Substitutions in a minibinder against 5-hydroxyisourate hydrolase

The target was 5-hydroxyisourate hydrolase from Microbulbifer: MHKAPITTHILDLHRGLPAAGVTVELHCAGLPLAIAETDSDGRIQQWGKDFELVPEHWSLVFQLQPWFEKYGGECFFPRATLEFMVVDRNRHHHVPLLLSQYGYTTYRGN

The starting design was a minibinder of 90 residues: GEVEVTFRNRDGREITVRIPVNSKVRDPQERLARALKRFLDAEREEQSDAQAIQLVRTHFGVLDAAADDPELAERIVALLVEELDEYLDN

Backbone model:
């Protein structure tokens, strides 16, 4: 199975667990393109539809509040939006979210 | 003492980032250092020196924040190492 051109992985650093069941939206040029939920390993590897990378600004919108409310947790961020620029449309874009209750980090992963 | 992350940059030169040892999480620090080296060596063409150094410091900052809870720190380092090592074989 081939991975989508854009993937993510959410690490719940407060609990030391992958963040499973998080709804994530994929936007291109400010427009919604796809939506998926992280799997049991906290990953989105497919969005349920095919798309092509284009040289544009893309965003991942992580809907965190519904997720942490399911386990009765707290997080400062009801959602997180990561905007990034696709320049090399032939490169895989992996964008992890290292999530804590009052902070998060991202970087371009493998 | 210190934990060191030594990696090769895009110019072929070695860069060393030194992190103070935190005795509460020394073994996790060493595991994280090895994973960061593998990632940064593999991604040397994709990072500036400043970006690579910041990535190292950010990861150790995440681990240090959990240092007072050893069981949590162990879970965190396992997650960080897994994420850093993803795709290295592809």
């Amino acid at each position: 199975m081939h991975k989508a051109p854009i993937t993510t992985h959410i690490l719940d650093l407060h609990r030391g667990l992958p963040a499973a069941g998080v709804t994530v939206e994929l936007h291109c040029a400010g427009l919604p393109l796809a939506i998926a939920e992280t799997d049991s390993d906290g990953r989105i590897q497919q969005w349920g539809k095919d798309f092509e990378l284009v040289p544009e600004h893309w965003s991942l919108v992580f809907q965190l509040q519904p997720w942490f409310e399911k386990y009765g947790g707290e997080c400062f961020f009801p959602r997180a939006t990561l905007e990034f620029m696709v320049v090399d449309r032939n490169r895989h874009h992996h964008v992890p979210l290292l999530l804590s209750q009052y902070g998060y980090t991202t970087y371009r992963g493998n | 003492g210190e934990v060191e992350v030594t990696f090769r940059n895009r110019d072929g030169r070695e860069i060393t980032v030194r992190i103070p040892v935190n005795s509460k999480v020394r073994d996790p620090q060493e595991r994280l250092a090895r994973a960061l080296k593998r990632f940064l060596d593999a991604e040397r063409e994709e990072q500036s020196d400043a970006q690579a150094i910041q990535l190292v410091r950010t990861h150790f900052g995440v681990l240090d924040a959990a240092a007072d809870d050893p069981e949590l720190a162990e879970r965190i380092v396992a997650l960080l190492v897994e994420e850093l090592d993803e795709y290295l074989d592809n």

Let's begin with the site. On the target, L11, L13, P18, L98 and Y107 offered a largely nonpolar surface, together with H9, H94 and the loop around R15. The site also included the basic residues K3, R43, R91 and R108, and the end of the chain at G109 and N110. The binder met these with three helices and adjoining loops, helix 3 supplying much of the contact.

All the structures here were predicted, and every outcome was computed from their interfaces rather than measured. Each mutant carried one substitution in the binder and was compared with the running best from which it was made.

1. The first mutant changed R to T at position 75, in helix 3. The arginine had hydrogen-bonded to the backbone of target R15 and rested against G16. Predicted binding was far weaker, and the mutant could not be placed on the target with confidence. A short, branched threonine probably lacked the reach for that loop, and may also have suited the helix poorly.

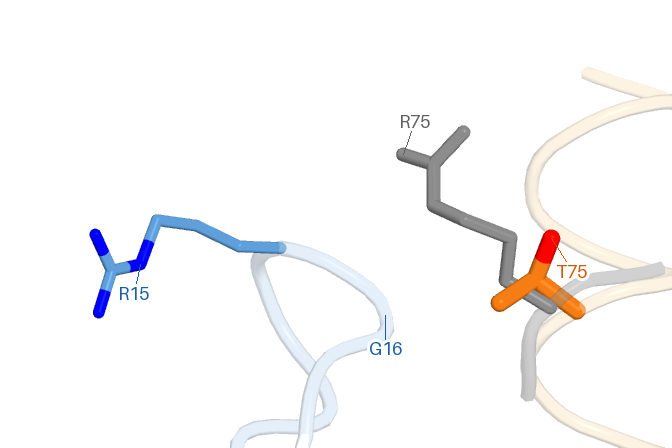
R to T at position 75, with the old side chain in gray, the new one in orange, and target R15 and G16 in blue. Throughout, dashed lines are the polar contacts of just the one model drawn; the text follows the consensus of the predictions, so the two can differ.

2. One turn along the helix came L to F at position 79, where the leucine nestled among target L11, G16, L17 and P18. The modelled interaction got much weaker. No reliable arrangement of the complex emerged, so we can only infer that the rigid ring was too bulky for the space leucine had filled.

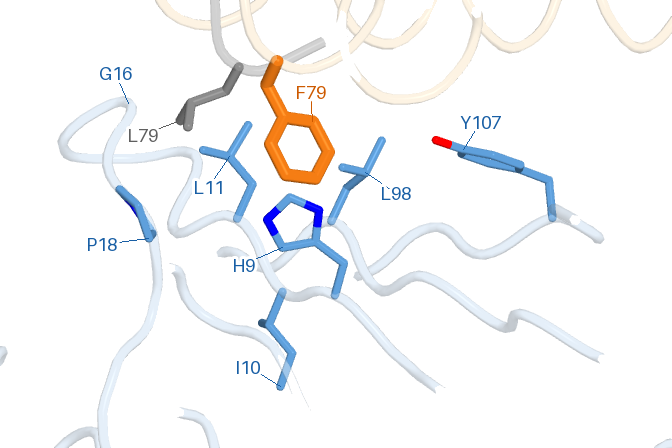
L to F at position 79, with target residues including H9, L11, G16 and P18.

3. Next was L to I at position 72, a helix 3 residue that leaned on target R15. This mutant underperformed in silico. The isoleucine only grazed the target stretch from L13 to G16. Since the two side chains are the same size, moving the branch nearer the backbone probably spoiled the fit.

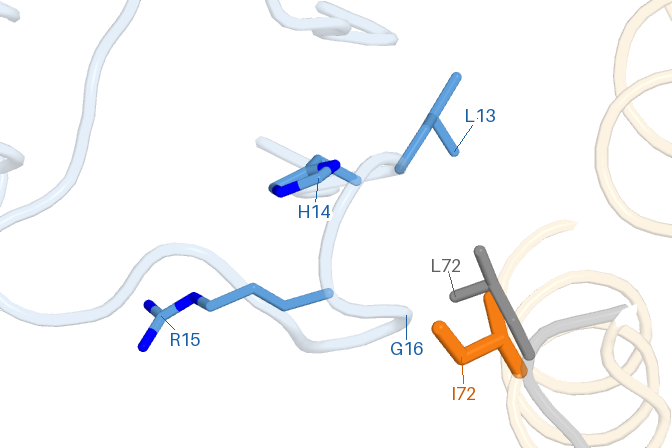
L to I at position 72, beside target L13, H14, R15 and G16.

4. The substitution R to K at position 75 again replaced the arginine that engaged target G16 and the backbone of R15. Predicted binding was about the same, and the starting design remained the running best. Lysine kept the contact with G16 without the hydrogen bond, which suggests that a long, positive side chain mattered more than that particular bond.

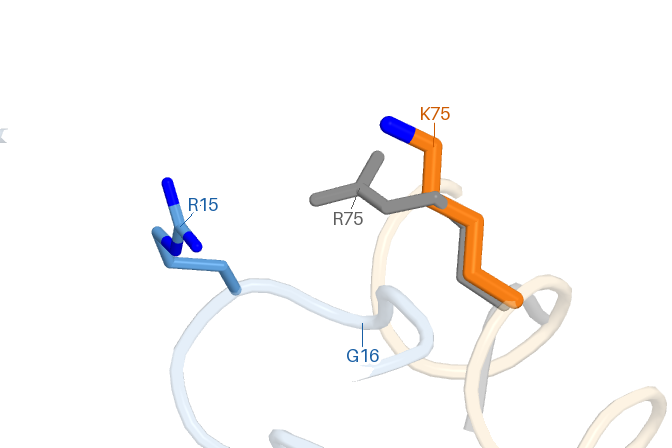
R to K at position 75, beside target R15 and G16.

5. In helix 2, V to I at position 62 altered a residue lying against target L13. The modelled interaction got stronger, and this mutant became the running best. Isoleucine touched the same leucine, so its extra carbon plausibly filled out an existing hydrophobic contact.

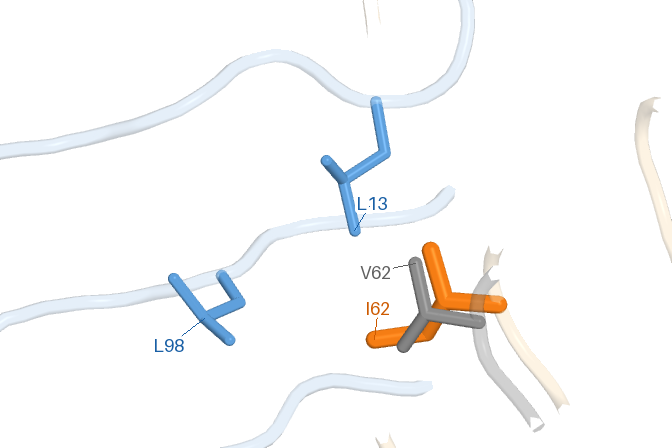
V to I at position 62, with target L13 and L98.

6. In the loop after helix 1 came E to Y at position 46. In the running best, this glutamate formed a salt bridge with target R108. The mutant outperformed in silico, and the tyrosine was carried forward. It lay against target R91 and R108, while binder L79 gained contact with target P18, and binder E83 with target H9 and L11. An aromatic ring can sit well along arginine side chains, though the benefit may also have come from better seating of helix 3.

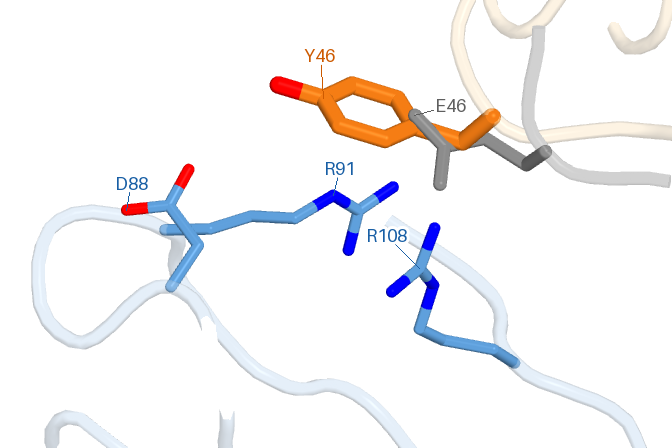
E to Y at position 46, with target D88, R91 and R108.

7. Then came R to H at position 75, where arginine now hydrogen-bonded to the backbone of target R15 and G16. Predicted binding was weaker. Histidine still touched G16, but other helix 3 residues lost contact with target P18, L98 and H9. Being shorter and mostly uncharged, it seems to have lacked what arginine and lysine shared.

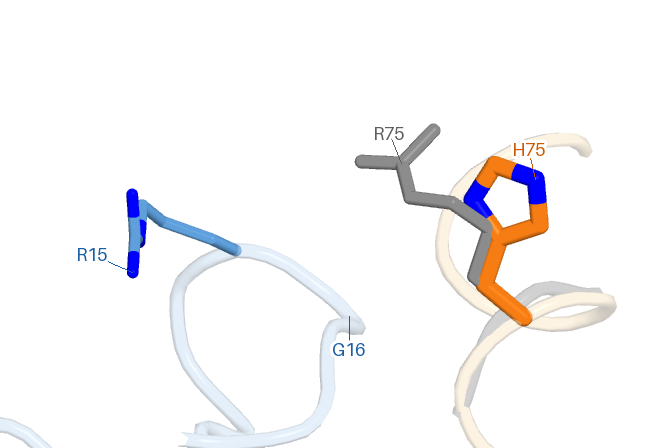
R to H at position 75, beside target R15 and G16.

8. The next mutant changed E to G at position 83, in helix 3. The glutamate had hydrogen-bonded to target H9 and H94 and fitted against H9, L11 and P96. The result was expected to be a far weaker binder. Glycine merely brushed target Y107, and binder L79 lost target P18, although contacts with target L98 and Y107 appeared elsewhere. Losing the bonds to the histidines was the likely cause, perhaps compounded by glycine loosening the helix.

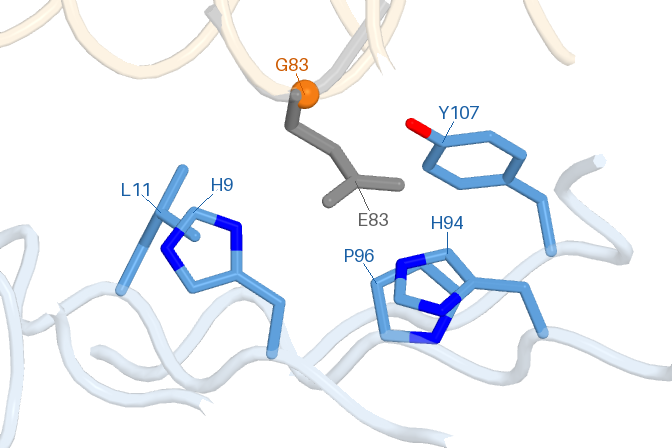
E to G at position 83, with target H9, L11, H94, P96 and Y107.

9. In the loop after helix 3, E to D at position 86 shortened a residue that paired with target R43 and touched H94. The modelled interaction was essentially unchanged, and glutamate stayed. Aspartate formed salt bridges with target K3 and R43, so this basic patch apparently accepted an acid of either length.

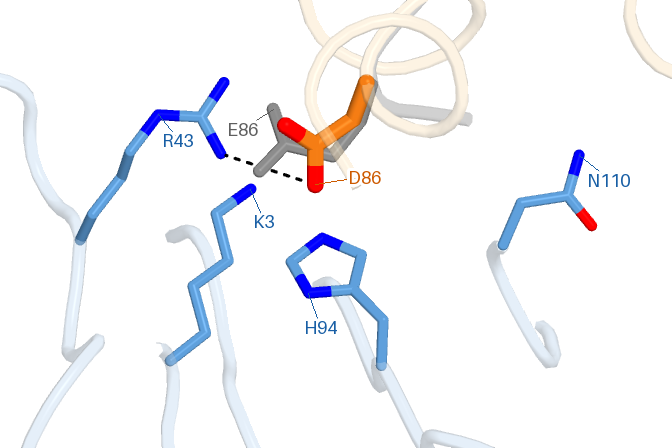
E to D at position 86, with target K3, R43, H94 and N110.

10. The same exchange in helix 1, E to D at position 43, involved a glutamate that made a salt bridge with target R91 and lay against N110. This mutant performed on a par with the running best in silico and was not kept. Aspartate preserved both interactions, which probably explains why the shortening mattered so little.

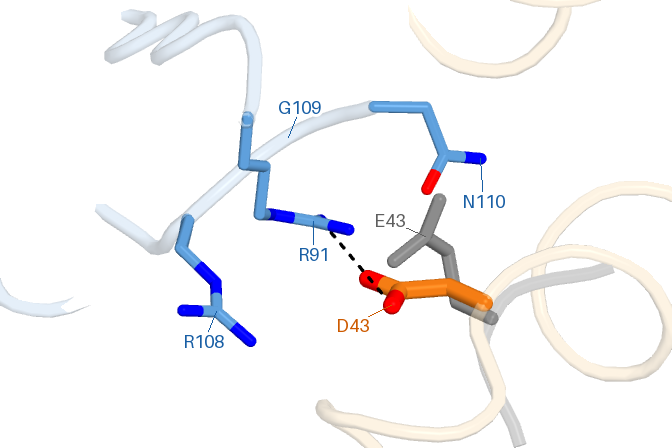
E to D at position 43, with target R91, R108, G109 and N110.

11. With Y to F at position 46, the ring lying against target R91 and R108 lost its hydroxyl. Predicted binding held about level, and tyrosine was retained. Phenylalanine had no consistent contact with the target, so the contacts do not explain this tolerance. It also cautions us against crediting the earlier gain entirely to the ring meeting those arginines.

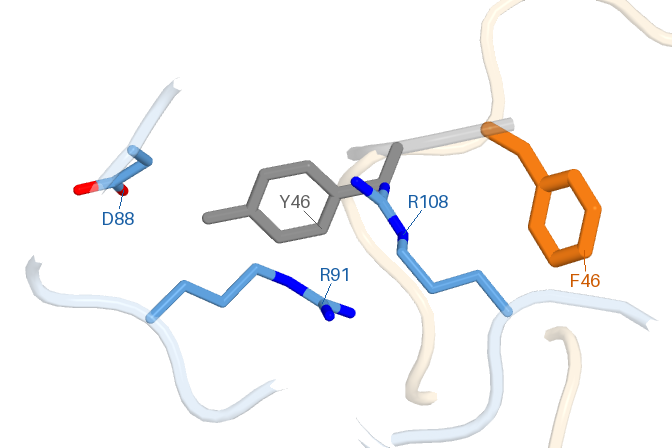
Y to F at position 46, with target D88, R91 and R108.

12. Next, E to N at position 43 put a neutral amide in place of the acid that paired with target R91 and touched N110. Predicted binding was stronger, making this the running best. Asparagine gave up the salt bridge and hydrogen-bonded to target N110. The backbones of binder L84 and E86 also bonded to N110, and binder L88 settled against it. A closer hold on the target's last residue seems to have outweighed the lost charge pair.

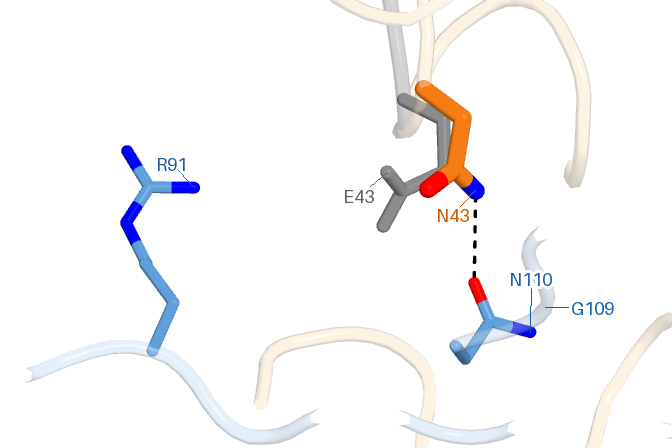
E to N at position 43, with target R91, G109 and N110.

13. At the binder's very end, N to Y at position 90 replaced a residue in only glancing contact with target K3. The modelled interaction stayed much the same, and the substitution was set aside. Tyrosine found no lasting partner, as one might expect at the fringe of an interface.

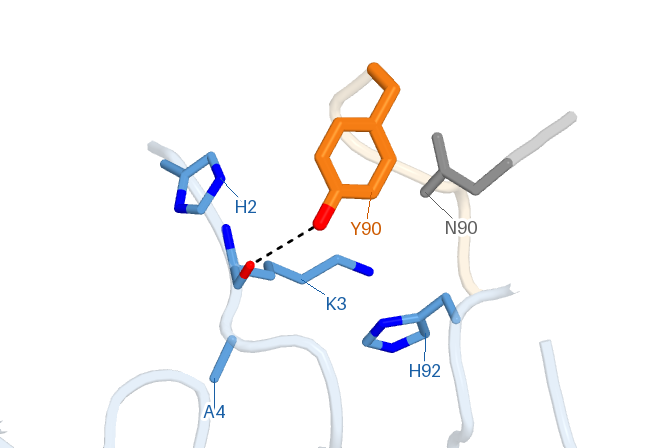
N to Y at position 90, with the old binder laid onto the new pose, near target H2, K3, A4 and H92.

14. The substitution N to L at position 43 exchanged the amide bonded to target N110 for a nonpolar group of similar size. The mutant was expected to be a weaker binder. Leucine touched target G109 and N110 but could offer no side-chain hydrogen bond. Binder F39 lost its contact with N110 and binder L84 its backbone bond, although binder E86 gained a salt bridge with target K3. Asparagine's polar group had probably helped organize this corner.

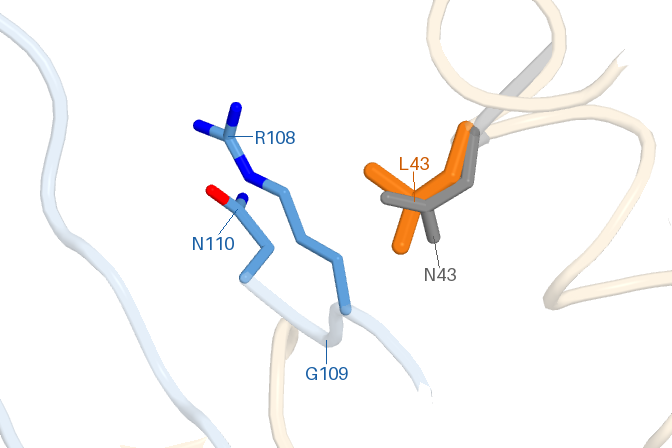
N to L at position 43, with target R108, G109 and N110.

15. In the binder's tail, Y to T at position 87 replaced a ring that touched target K3, H92 and N110 and hydrogen-bonded to Q45. In silico the two designs were about even, so the running best stood. Threonine only skimmed target K3, suggesting that the tyrosine's contacts had brought little net benefit.

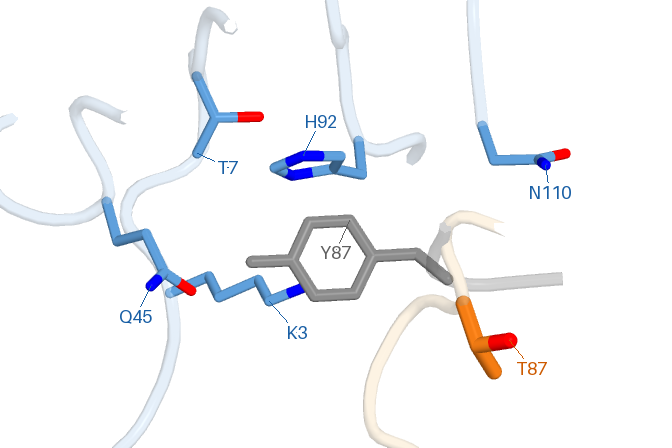
Y to T at position 87, with target K3, Q45, H92 and N110.

16. Back in helix 2, H to Y at position 59 enlarged a residue resting on target Y107. Predicted binding was much weaker. The tyrosine touched target L98 and Y107 and hydrogen-bonded to the latter, and binder E86 gained a salt bridge with target K3. However, binder F39, L80 and E83 lost contact with target N110, L98 and L11, respectively. The larger ring may have made its own contacts at the expense of the wider fit.

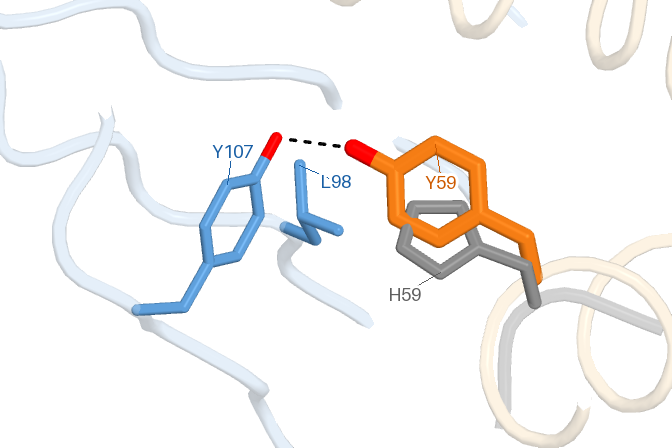
H to Y at position 59, with target L98 and Y107.

17. Then Y to G at position 87 removed the side chain that reached target K3, Q45, H92 and N110. This mutant outperformed in silico and became the running best. Glycine itself hardly met the target, and binder L84 lost its backbone bond to target N110. But binder N43 and E82 gained close contact with target N110 and R43, respectively, and binder E86 paired with target K3. Since threonine had brought no gain, glycine's flexibility or its lack of any side chain may have let the neighbours settle.

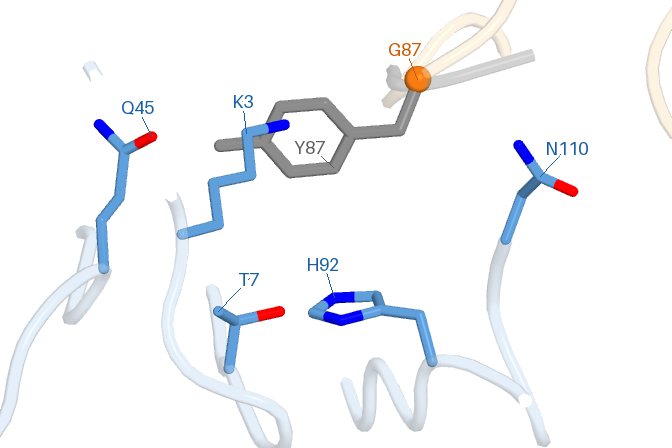
Y to G at position 87, with target K3, Q45, H92 and N110.

18. Next door, L to T at position 88 changed the residue lying against target N110. The modelled interaction got weaker. Threonine scarcely reached N110, and although binder L84 regained its backbone bond, binder N43 and E82 lost the contacts they had just acquired. Leucine's longer nonpolar side chain probably helped hold the end of the target in place.

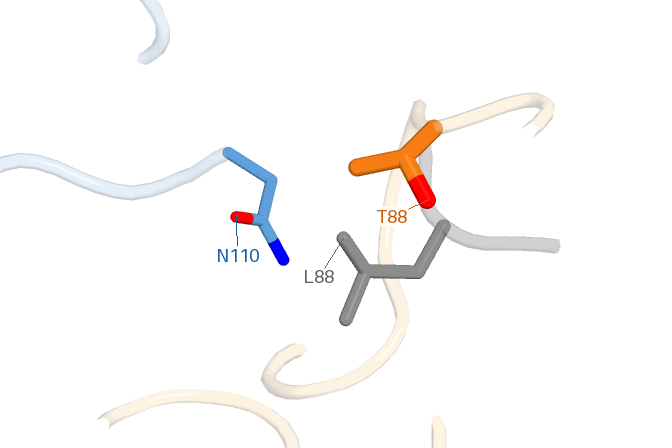
L to T at position 88, beside target N110.

19. The substitution L to F at position 79 was then made in the current running best, where leucine still sat among target L11, G16, L17 and P18. It underperformed in silico by a wide margin. The ring touched target H9 and L11 but left G16, L17 and P18, and among other shifts binder I76 lost target L13. The same outcome in two backgrounds suggests that this spot could not comfortably take phenylalanine.

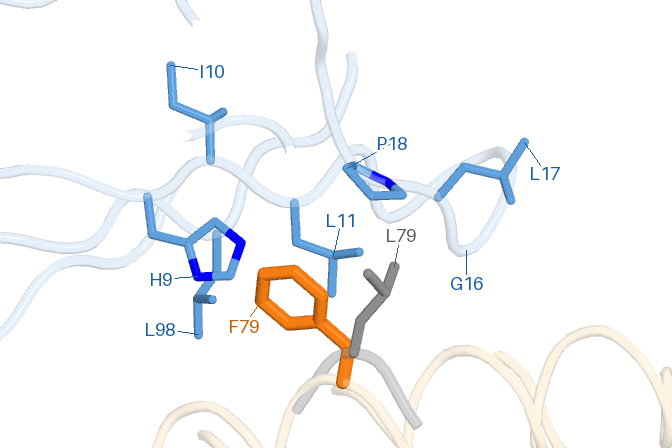
L to F at position 79, with target residues including H9, L11, G16, L17 and P18.

The best design overall was mutant 17: GEVEVTFRNRDGREITVRIPVNSKVRDPQERLARALKRFLDANREYQSDAQAIQLVRTHFGILDAAADDPELAERIVALLVEELDEGLDN

It carried V to I at position 62, E to Y at position 46, E to N at position 43 and Y to G at position 87. Its predicted binding was far stronger than that of the starting design, and its interface was modelled with confidence.

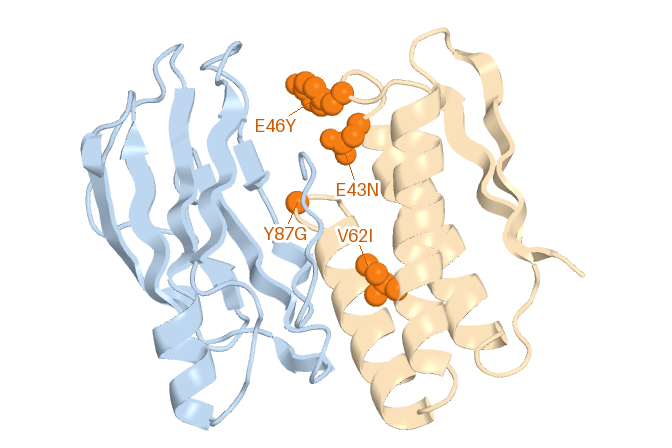
The final complex, with the target in pale blue, the binder in pale orange, and the side chains that differ from the start as orange spheres.

So what did this target want from a binder? Along helix 3, the predictions favored leucine at 72 against target R15, a long positive side chain at 75 beside target G16, leucine at 79 between target L11 and P18, and glutamate at 83 for target H9 and H94. In helix 2, they favored histidine at 59 against target Y107 and isoleucine at 62 against target L13.

Around target N110, they favored asparagine at binder position 43, leucine at 88 and glycine at 87. Either tyrosine or phenylalanine served at 46, and either acid at 86, facing target K3 and R43. What they disfavored was a larger ring at 59 or 79, isoleucine at 72, threonine or histidine at 75, glycine at 83, and leucine at 43 or threonine at 88 in place of the residues that held the target's end.